Q: A helical glutamate on the target, an ArpU family phage transcriptional regulator, sits amid hydrogen bonds from a nanobody's CDR2. What else makes up their interface?

The target is MVLFDVSKYEVPDPKSVDIEKTKYNVGVFLSAYLPARSRVGQPREPKVTSSFSLIPPSTANTNQGEAEEILIQNEEAKEEFDYLHNLFEKGFSVIQHPFKPEITTRRKRIFYDRYILGNSIYVTAQRLHISEDLVSQESTKSIIQFASALELLKFR

The starting nanobody is EVQLLESGGGEVQPGGSLRLSCAASGFTFSRSIMSWYRQAPGKQREWVSTILPGGTTIYAESVKGRFTISRDNAKNTLYLQMSSLRAEDTAVYYCARGSLGIRSILGGDADVWGQGTLVTVKP

Computed backbone of the complex, before any changes:
């Protein structure tokens, strides 16, 4: 009897992947990642000039405390984004074709257009001058690769 | 010692609202991934919602738009504001701390649990 080291043959069988549950998991991750990215692109600003409160500011440091709280919140948003972005980059970097770098580039662009920019298959096909069928096929491959790197795959 | 204590459960009419609270102690709450889960009688526990340390929120599809998770790091308290409640929302609701890793974002892993608080939506 010959014993095999099965760990070096643990390649996801595409037939065993539950595509719909896998897409759901990636969608959940992106639903966390995209808002976190947006928040760091538009940080909150302290309110320093307008006071139309019916209650006069009775404490001299009220605006100072709000400004410090906003700075702490912006740092927390940055740290959260950095964590999620590291995961995104890990998943995005493994989207590839084994032999043809031009297909790797196209597959990454299809993934980005479809799932980060939110374009439909039709719009993506028009923007990239390729068929909708190719966009659909490559989208599915890119999702499986992205999910595999992040341990988001679901199997039947 | 790490502890989570839920409160705020009770009986409510369909379409009503409740706010659940979870008091946390014994760990750095502000840096933790926190979640709500629920378990209806005779069913497996299911994930409801997660909030990340930076405030990003994630919801199960069945509660999206009706439930709002929030946290108050100064009070070490996690909240779940539930509205438009339905009979299928009847369950024991659990506060949970997520373990490290991507699975905590997906509502798949938790390493500390509270005792739960019962929410009953009258038929």
């Amino acid at each position: 009897m010959v014993l095999f080291d099965v760990s070096k043959y643990e390649v996801p069988d595409p037939k065993s992947v539950d595509i719909e549950k896998t897409k759901y998991n990636v969608g959940v991750f992106l639903s966390a990642y995209l808002p976190a990215r947006s928040r760091v692109g538009q940080p909150r600003e302290p309110k320093v000039t307008s006071s139309f409160s019916l209650i006069p500011p009775s404490t001299a440091n009220t605006n100072q405390g709000e400004a410090e709280e906003i700075l702490i919140q912006n740092e927390e948003a940055k740290e959260e984004f950095d964590y999620l972005h590291n995961l995104f980059e890990k998943g995005f970097s493994v989207i590839q074709h084994p032999f043809k770098p031009e297909i790797t580039t196209r597959r990454k662009r299809i993934f980005y257009d479809r799932y980060i920019l939110g374009n439909s298959i039709y719009v993506t096909a028009q923007r990239l001058h390729i068929s909708e069928d190719l966009v659909s096929q490559e989208s599915t491959k890119s999702i499986i690769q992205f999910a595999s790197a992040l341990e988001l795959l679901k199997f039947r | 010692e790490v502890q989570l204590l839920e409160s705020g459960g009770g009986e409510v009419q369909p379409g009503g609202s409740l706010r659940l609270s979870c008091a946390a102690s014994g760990f750095t709450f502000s840096r933790s991934i926190m979640s709500w889960y629920r378990q209806a009688p005779g069913k497996q526990r299911e994930w409801v919602s997660t909030i990340l340390p930076g405030g990003t929120t994630i919801y199960a599809e069945s509660v999206k738009g009706r439930f709002t998770i929030s946290r108050d790091n100064a009070k070490n308290t996690l909240y779940l504001q539930m509205s438009s409640l339905r009979a299928e929302d009847t369950a024991v609701y659990y506060c949970a701390r997520g373990s490290l890793g991507i699975r905590s974002i997906l509502g798949g892993d938790a390493d500390v649990w509270g005792q739960g608080t019962l929410v009953t939506v009258k038929p």

A: Structures and binding effects alike are computed here, not measured. Numbering is sequential along each chain, with no antibody scheme. That glutamate, E80, bonds to the binder's T56 and the backbone of G54 and G55, with L52 resting against it. T56 also bonds to target R39, and I58 lies on target V28 and A32. In CDR3, I102 meets target F29 and L87, while L106 covers target N25, V28 and L152. This design is our first baseline.

Q: Is L to I at position 52, with L to F at position 100, likely to strengthen binding?

A: No, it is predicted to weaken it greatly. L52 leans on target E80, whereas L100 in CDR3 has no steady partner. The variant cannot be placed reliably, so neither substitution can be singled out.

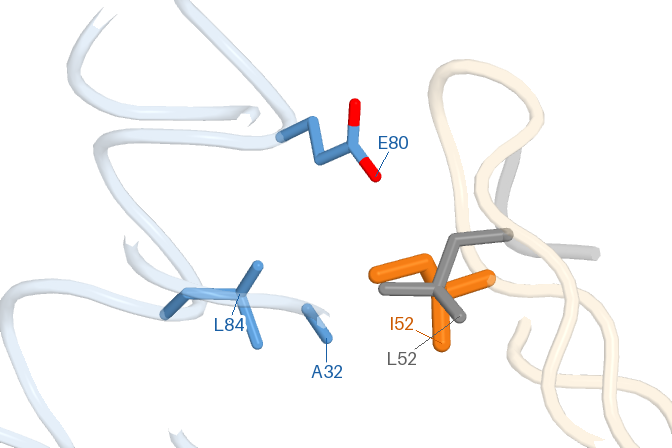
L to I at position 52 near target A32, E80 and L84, with the old side chain gray, the new one orange and target residues blue. Dashes in these pictures mark polar contacts in a single prediction; the discussion ignores those that don't recur across predictions.

Q: Would swapping the baseline for the variant with L to Y at position 106 improve our hit?

A: No, a predicted setback. Leucine fits against target N25, V28 and L152, but tyrosine yields no dependable binding arrangement. Its ring may be too bulky for this patch.

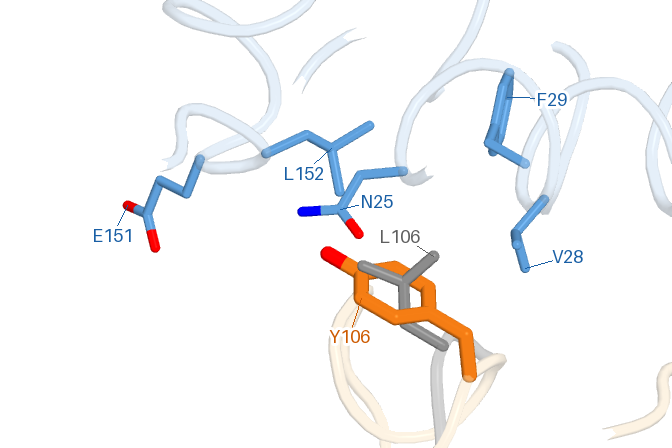
L to Y at position 106 beside target N25, V28, F29 and L152.

Q: Rate Y to W at position 59 plus I to L at position 105: helps, hurts, or neutral?

A: Neutral in the predictions, so the baseline stays. Either ring at CDR2 position 59 only grazes target Y24. In CDR3, L105 settles on target F29 and L84, where isoleucine makes only glancing contacts. Binder I33 gains target Y83, but I58 loses A32, and I102 trades F29 for L150. These shifts may cancel out.

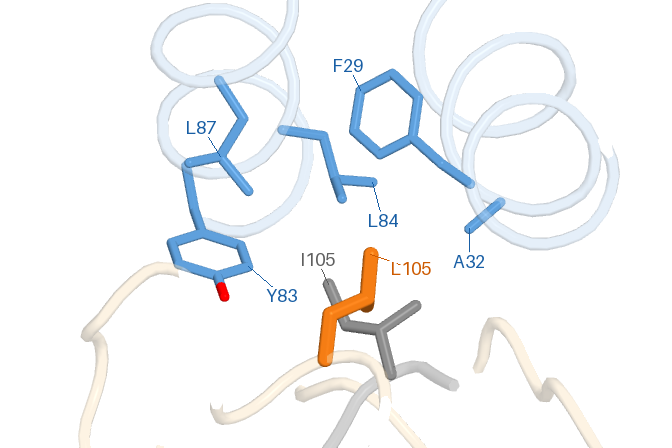
I to L at position 105 among target F29, Y83, L84 and L87.

Q: Is P to I at position 53, with L to V at position 106, likely to strengthen binding?

A: Yes, that is the prediction, and both enter the baseline. In CDR2, proline merely brushes target E76 and E80, while isoleucine rests on E79. V106 keeps target V28 and L152 and exchanges polar N25 for F29, plausibly a better partner for a hydrocarbon side chain. Binder I102 also gains target L150. This variant alone cannot divide the credit.

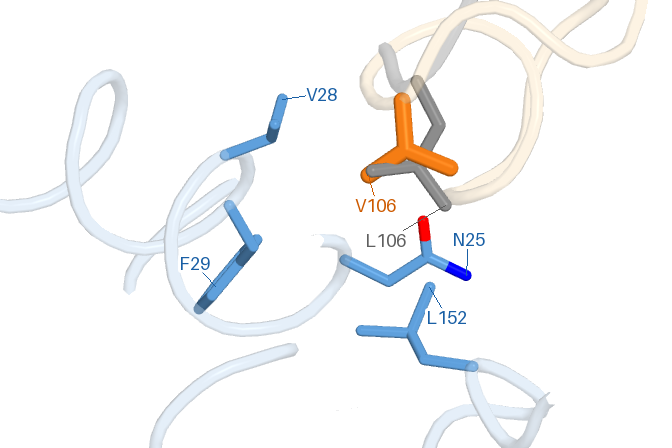
L to V at position 106 beside target N25, V28, F29 and L152.

Q: Would adopting I to Y at position 58 improve our hit?

A: No, a large predicted setback. In this baseline, I58 lies against target S31 and A32, and with tyrosine the binding geometry is uncertain. Such small target residues may bring the helix too close to admit a ring.

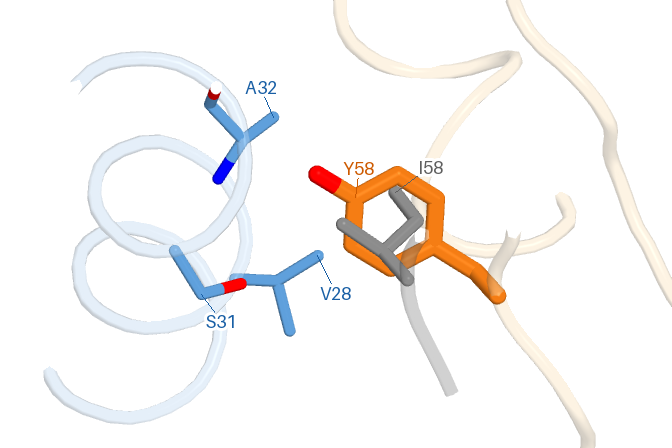
I to Y at position 58 near target V28, S31 and A32.

Q: Does V to L at position 106 help, hurt, or make no difference?

A: It is predicted to hurt. Leucine returns to target N25 and gives up F29, and binder I102 loses F29 and L152. Contacts gained by binder I53 and I105 apparently do not compensate. With I53 held constant, this isolates valine's advantage, which may lie in letting I102 seat better.

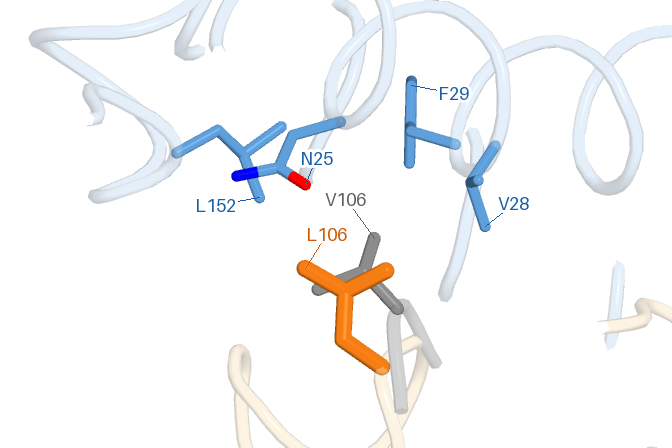
V to L at position 106 with target N25, V28, F29 and L152.

Q: Is R to W at position 31 likely to strengthen binding?

A: No, it is expected to weaken it sharply. R31 in CDR1 forms a salt bridge with target E79. Tryptophan lacks the positive charge for that pairing, which may be why the variant finds no convincing placement.

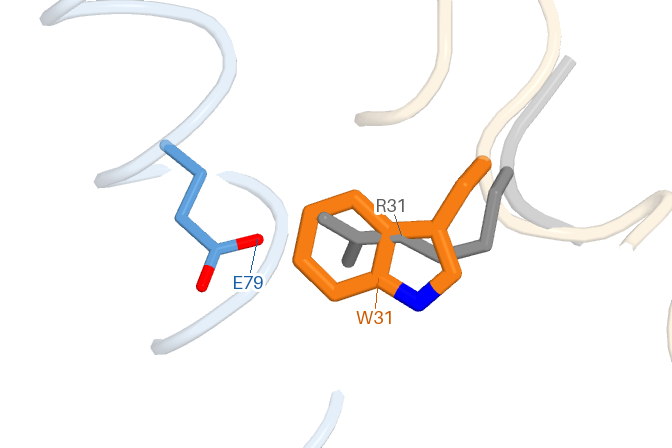
R to W at position 31 next to target E79.

Q: Would switching to the variant with G to E at position 108 improve our hit?

A: Yes, a predicted improvement, and it becomes the baseline. This CDR3 glycine has no lasting contact, whereas glutamate reaches a hydrogen bond with target N25 and a salt bridge with K154, in a target loop. Binder I53 also gains target E80. The new polar pairings probably explain the benefit.

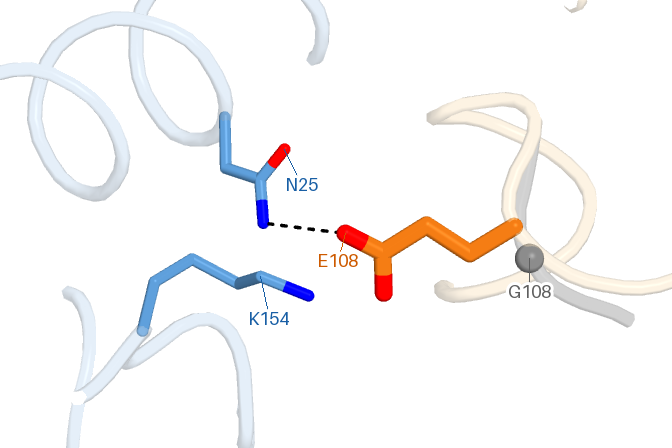
G to E at position 108 with target N25 and K154.

Q: How does I to E at position 58 rate?

A: It hurts badly in the predictions. Isoleucine covers target S31 and A32, and the glutamate variant has no trustworthy fit. Burying a charge there is probably costly. Together with the tyrosine result, this suggests a need for a compact nonpolar side chain.

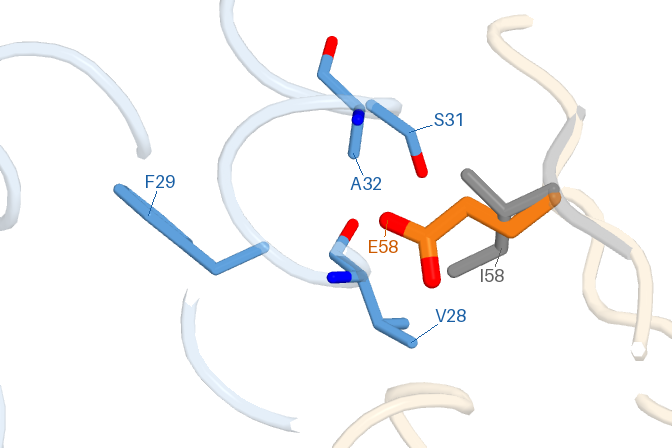
I to E at position 58, overlaid on the baseline's pose, near target V28, S31 and A32.

Q: Is G to M at position 54, with G to R at position 55, likely to strengthen binding?

A: No, weaker binding is predicted. M54 keeps the backbone bond to target E80 and adds packing against E76 and E80. R55 loses its backbone bond and lies against target R39, positive beside positive, while binder I53 slips off E80. Repulsion is a plausible cause, though the substitutions are not separated.

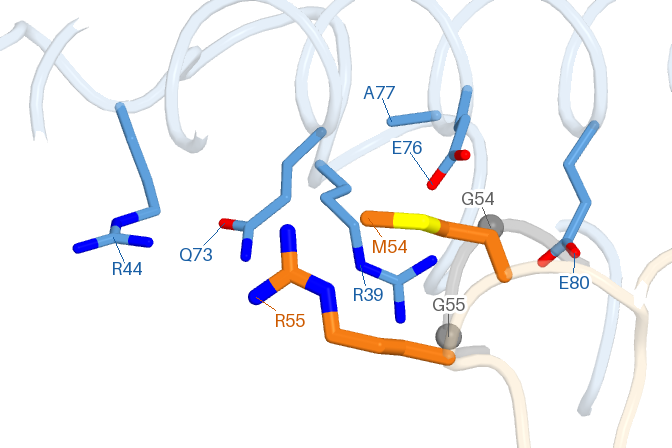
G to M at position 54 and G to R at position 55 near target R39, E76 and E80.

Q: Would taking I to Y at position 105 and V to Y at position 106 improve our hit?

A: No, a major computed setback. Position 105 moves from target Y83 to L84. Y106 bonds to the backbone of target N25 but loses F29. Elsewhere, binder T56 loses its backbone bond to E80, I102 leaves L150, and E108 loses its bond to N25. The added bulk may unsettle both loops.

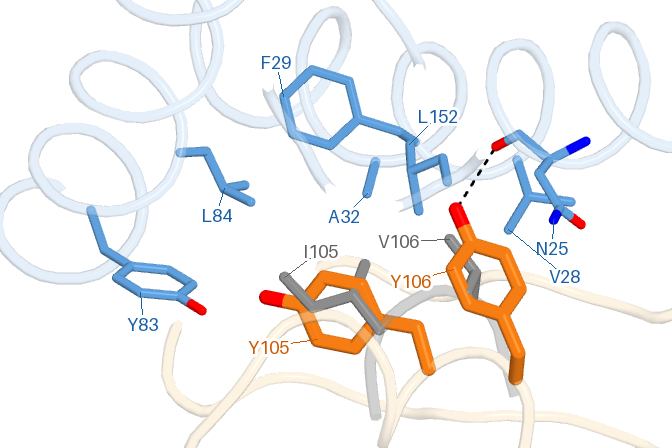
I to Y at position 105 and V to Y at position 106 among target N25, F29, Y83 and L84.

Q: Rate I to Y at position 58 plus E to H at position 108: helps, hurts, or neutral?

A: Hurts, by a wide predicted margin. The baseline has I58 on target S31 and A32 and E108 paired with N25 and K154, but this variant's placement is unresolved. Y58 is already very unfavorable alone, so histidine's share is unknown.

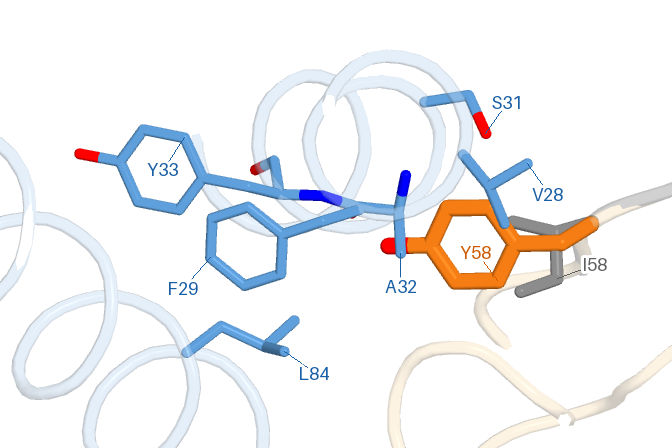
I to Y at position 58, overlaid on the baseline's pose, near target V28, S31 and A32.

Q: Is I to V at position 102 likely to strengthen binding?

A: No, it is predicted to be neutral, so isoleucine stays. Valine touches the same target cluster of F29, L87, L150 and L152, and binder G54 gains a backbone bond to target R39. The cluster seems to accept either branched hydrophobic residue.

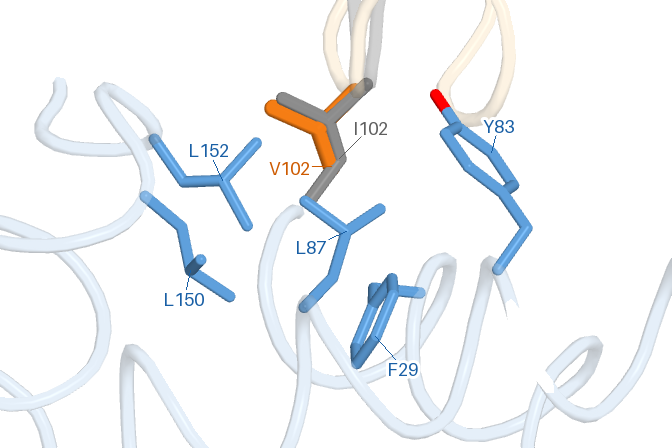
I to V at position 102 among target F29, L87, L150 and L152.

Q: Would trading the baseline for the variant with E to S at position 108 improve our hit?

A: No, a modelled setback. Glutamate's links to target N25 and K154 vanish, and serine finds no stable partner. Polarity alone seems insufficient without the reach or the negative charge.

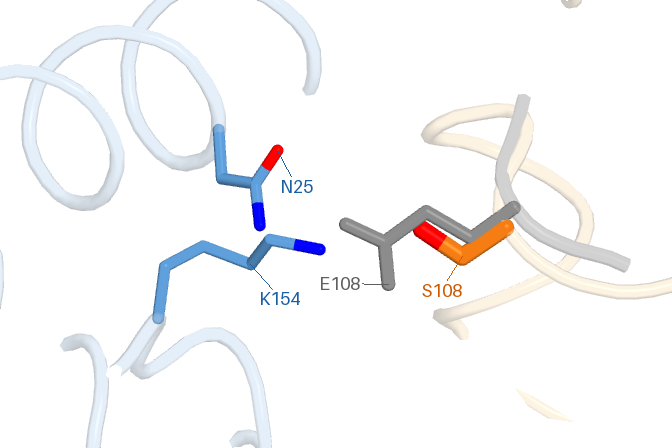
E to S at position 108 with target N25 and K154.

Q: How would you rate L to N at position 52 with I to L at position 53?

A: It is predicted to hurt severely. In the baseline, both binder residues press on target E80, and L52 also reaches L84. No reliable complex emerges for the variant. Both variants that alter L52 fare poorly, hinting that its shape matters, but each carries a second substitution.

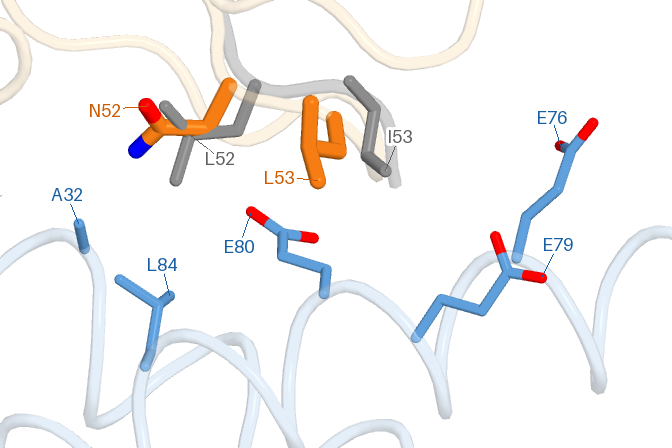
L to N at position 52 and I to L at position 53 near target E79, E80 and L84.

Q: Which design comes out best overall?

A: The one carrying P to I at position 53, L to V at position 106 and G to E at position 108. It is predicted to be far better than the start, with moderate confidence in the modelled interface.

Its sequence is EVQLLESGGGEVQPGGSLRLSCAASGFTFSRSIMSWYRQAPGKQREWVSTILIGGTTIYAESVKGRFTISRDNAKNTLYLQMSSLRAEDTAVYYCARGSLGIRSIVGEDADVWGQGTLVTVKP

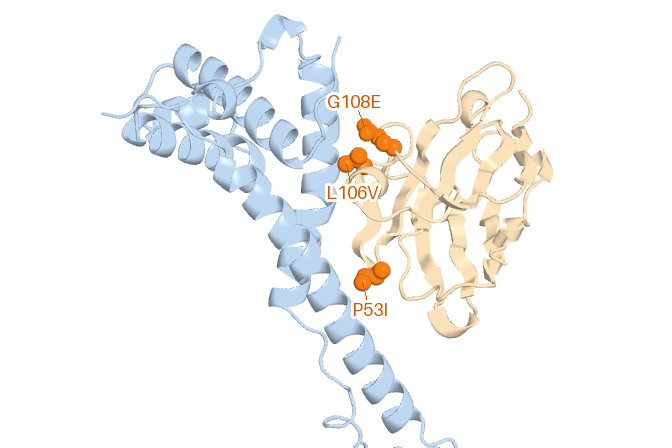
The whole final complex, with the target pale blue, the binder pale orange and side chains that differ from the start as orange spheres.

Q: What does this target want from a binder?

A: The predictions favor a CDR2 that surrounds target E80, with hydrogen bonds from G54, G55 and T56, packing from L52 and I53, and a compact nonpolar I58 on target S31 and A32. In CDR3 they favor modest branched side chains for the hydrophobic patch around target F29 and L152: isoleucine or valine at 102 and valine at 106, with isoleucine or perhaps leucine at 105. Complementary charges complete the interface, binder R31 with target E79 and binder E108 with target K154. They argue against tyrosine at 58 or 106, glutamate at 58, giving up either salt bridge and, more tentatively, replacing L52 or putting a positive charge beside target R39.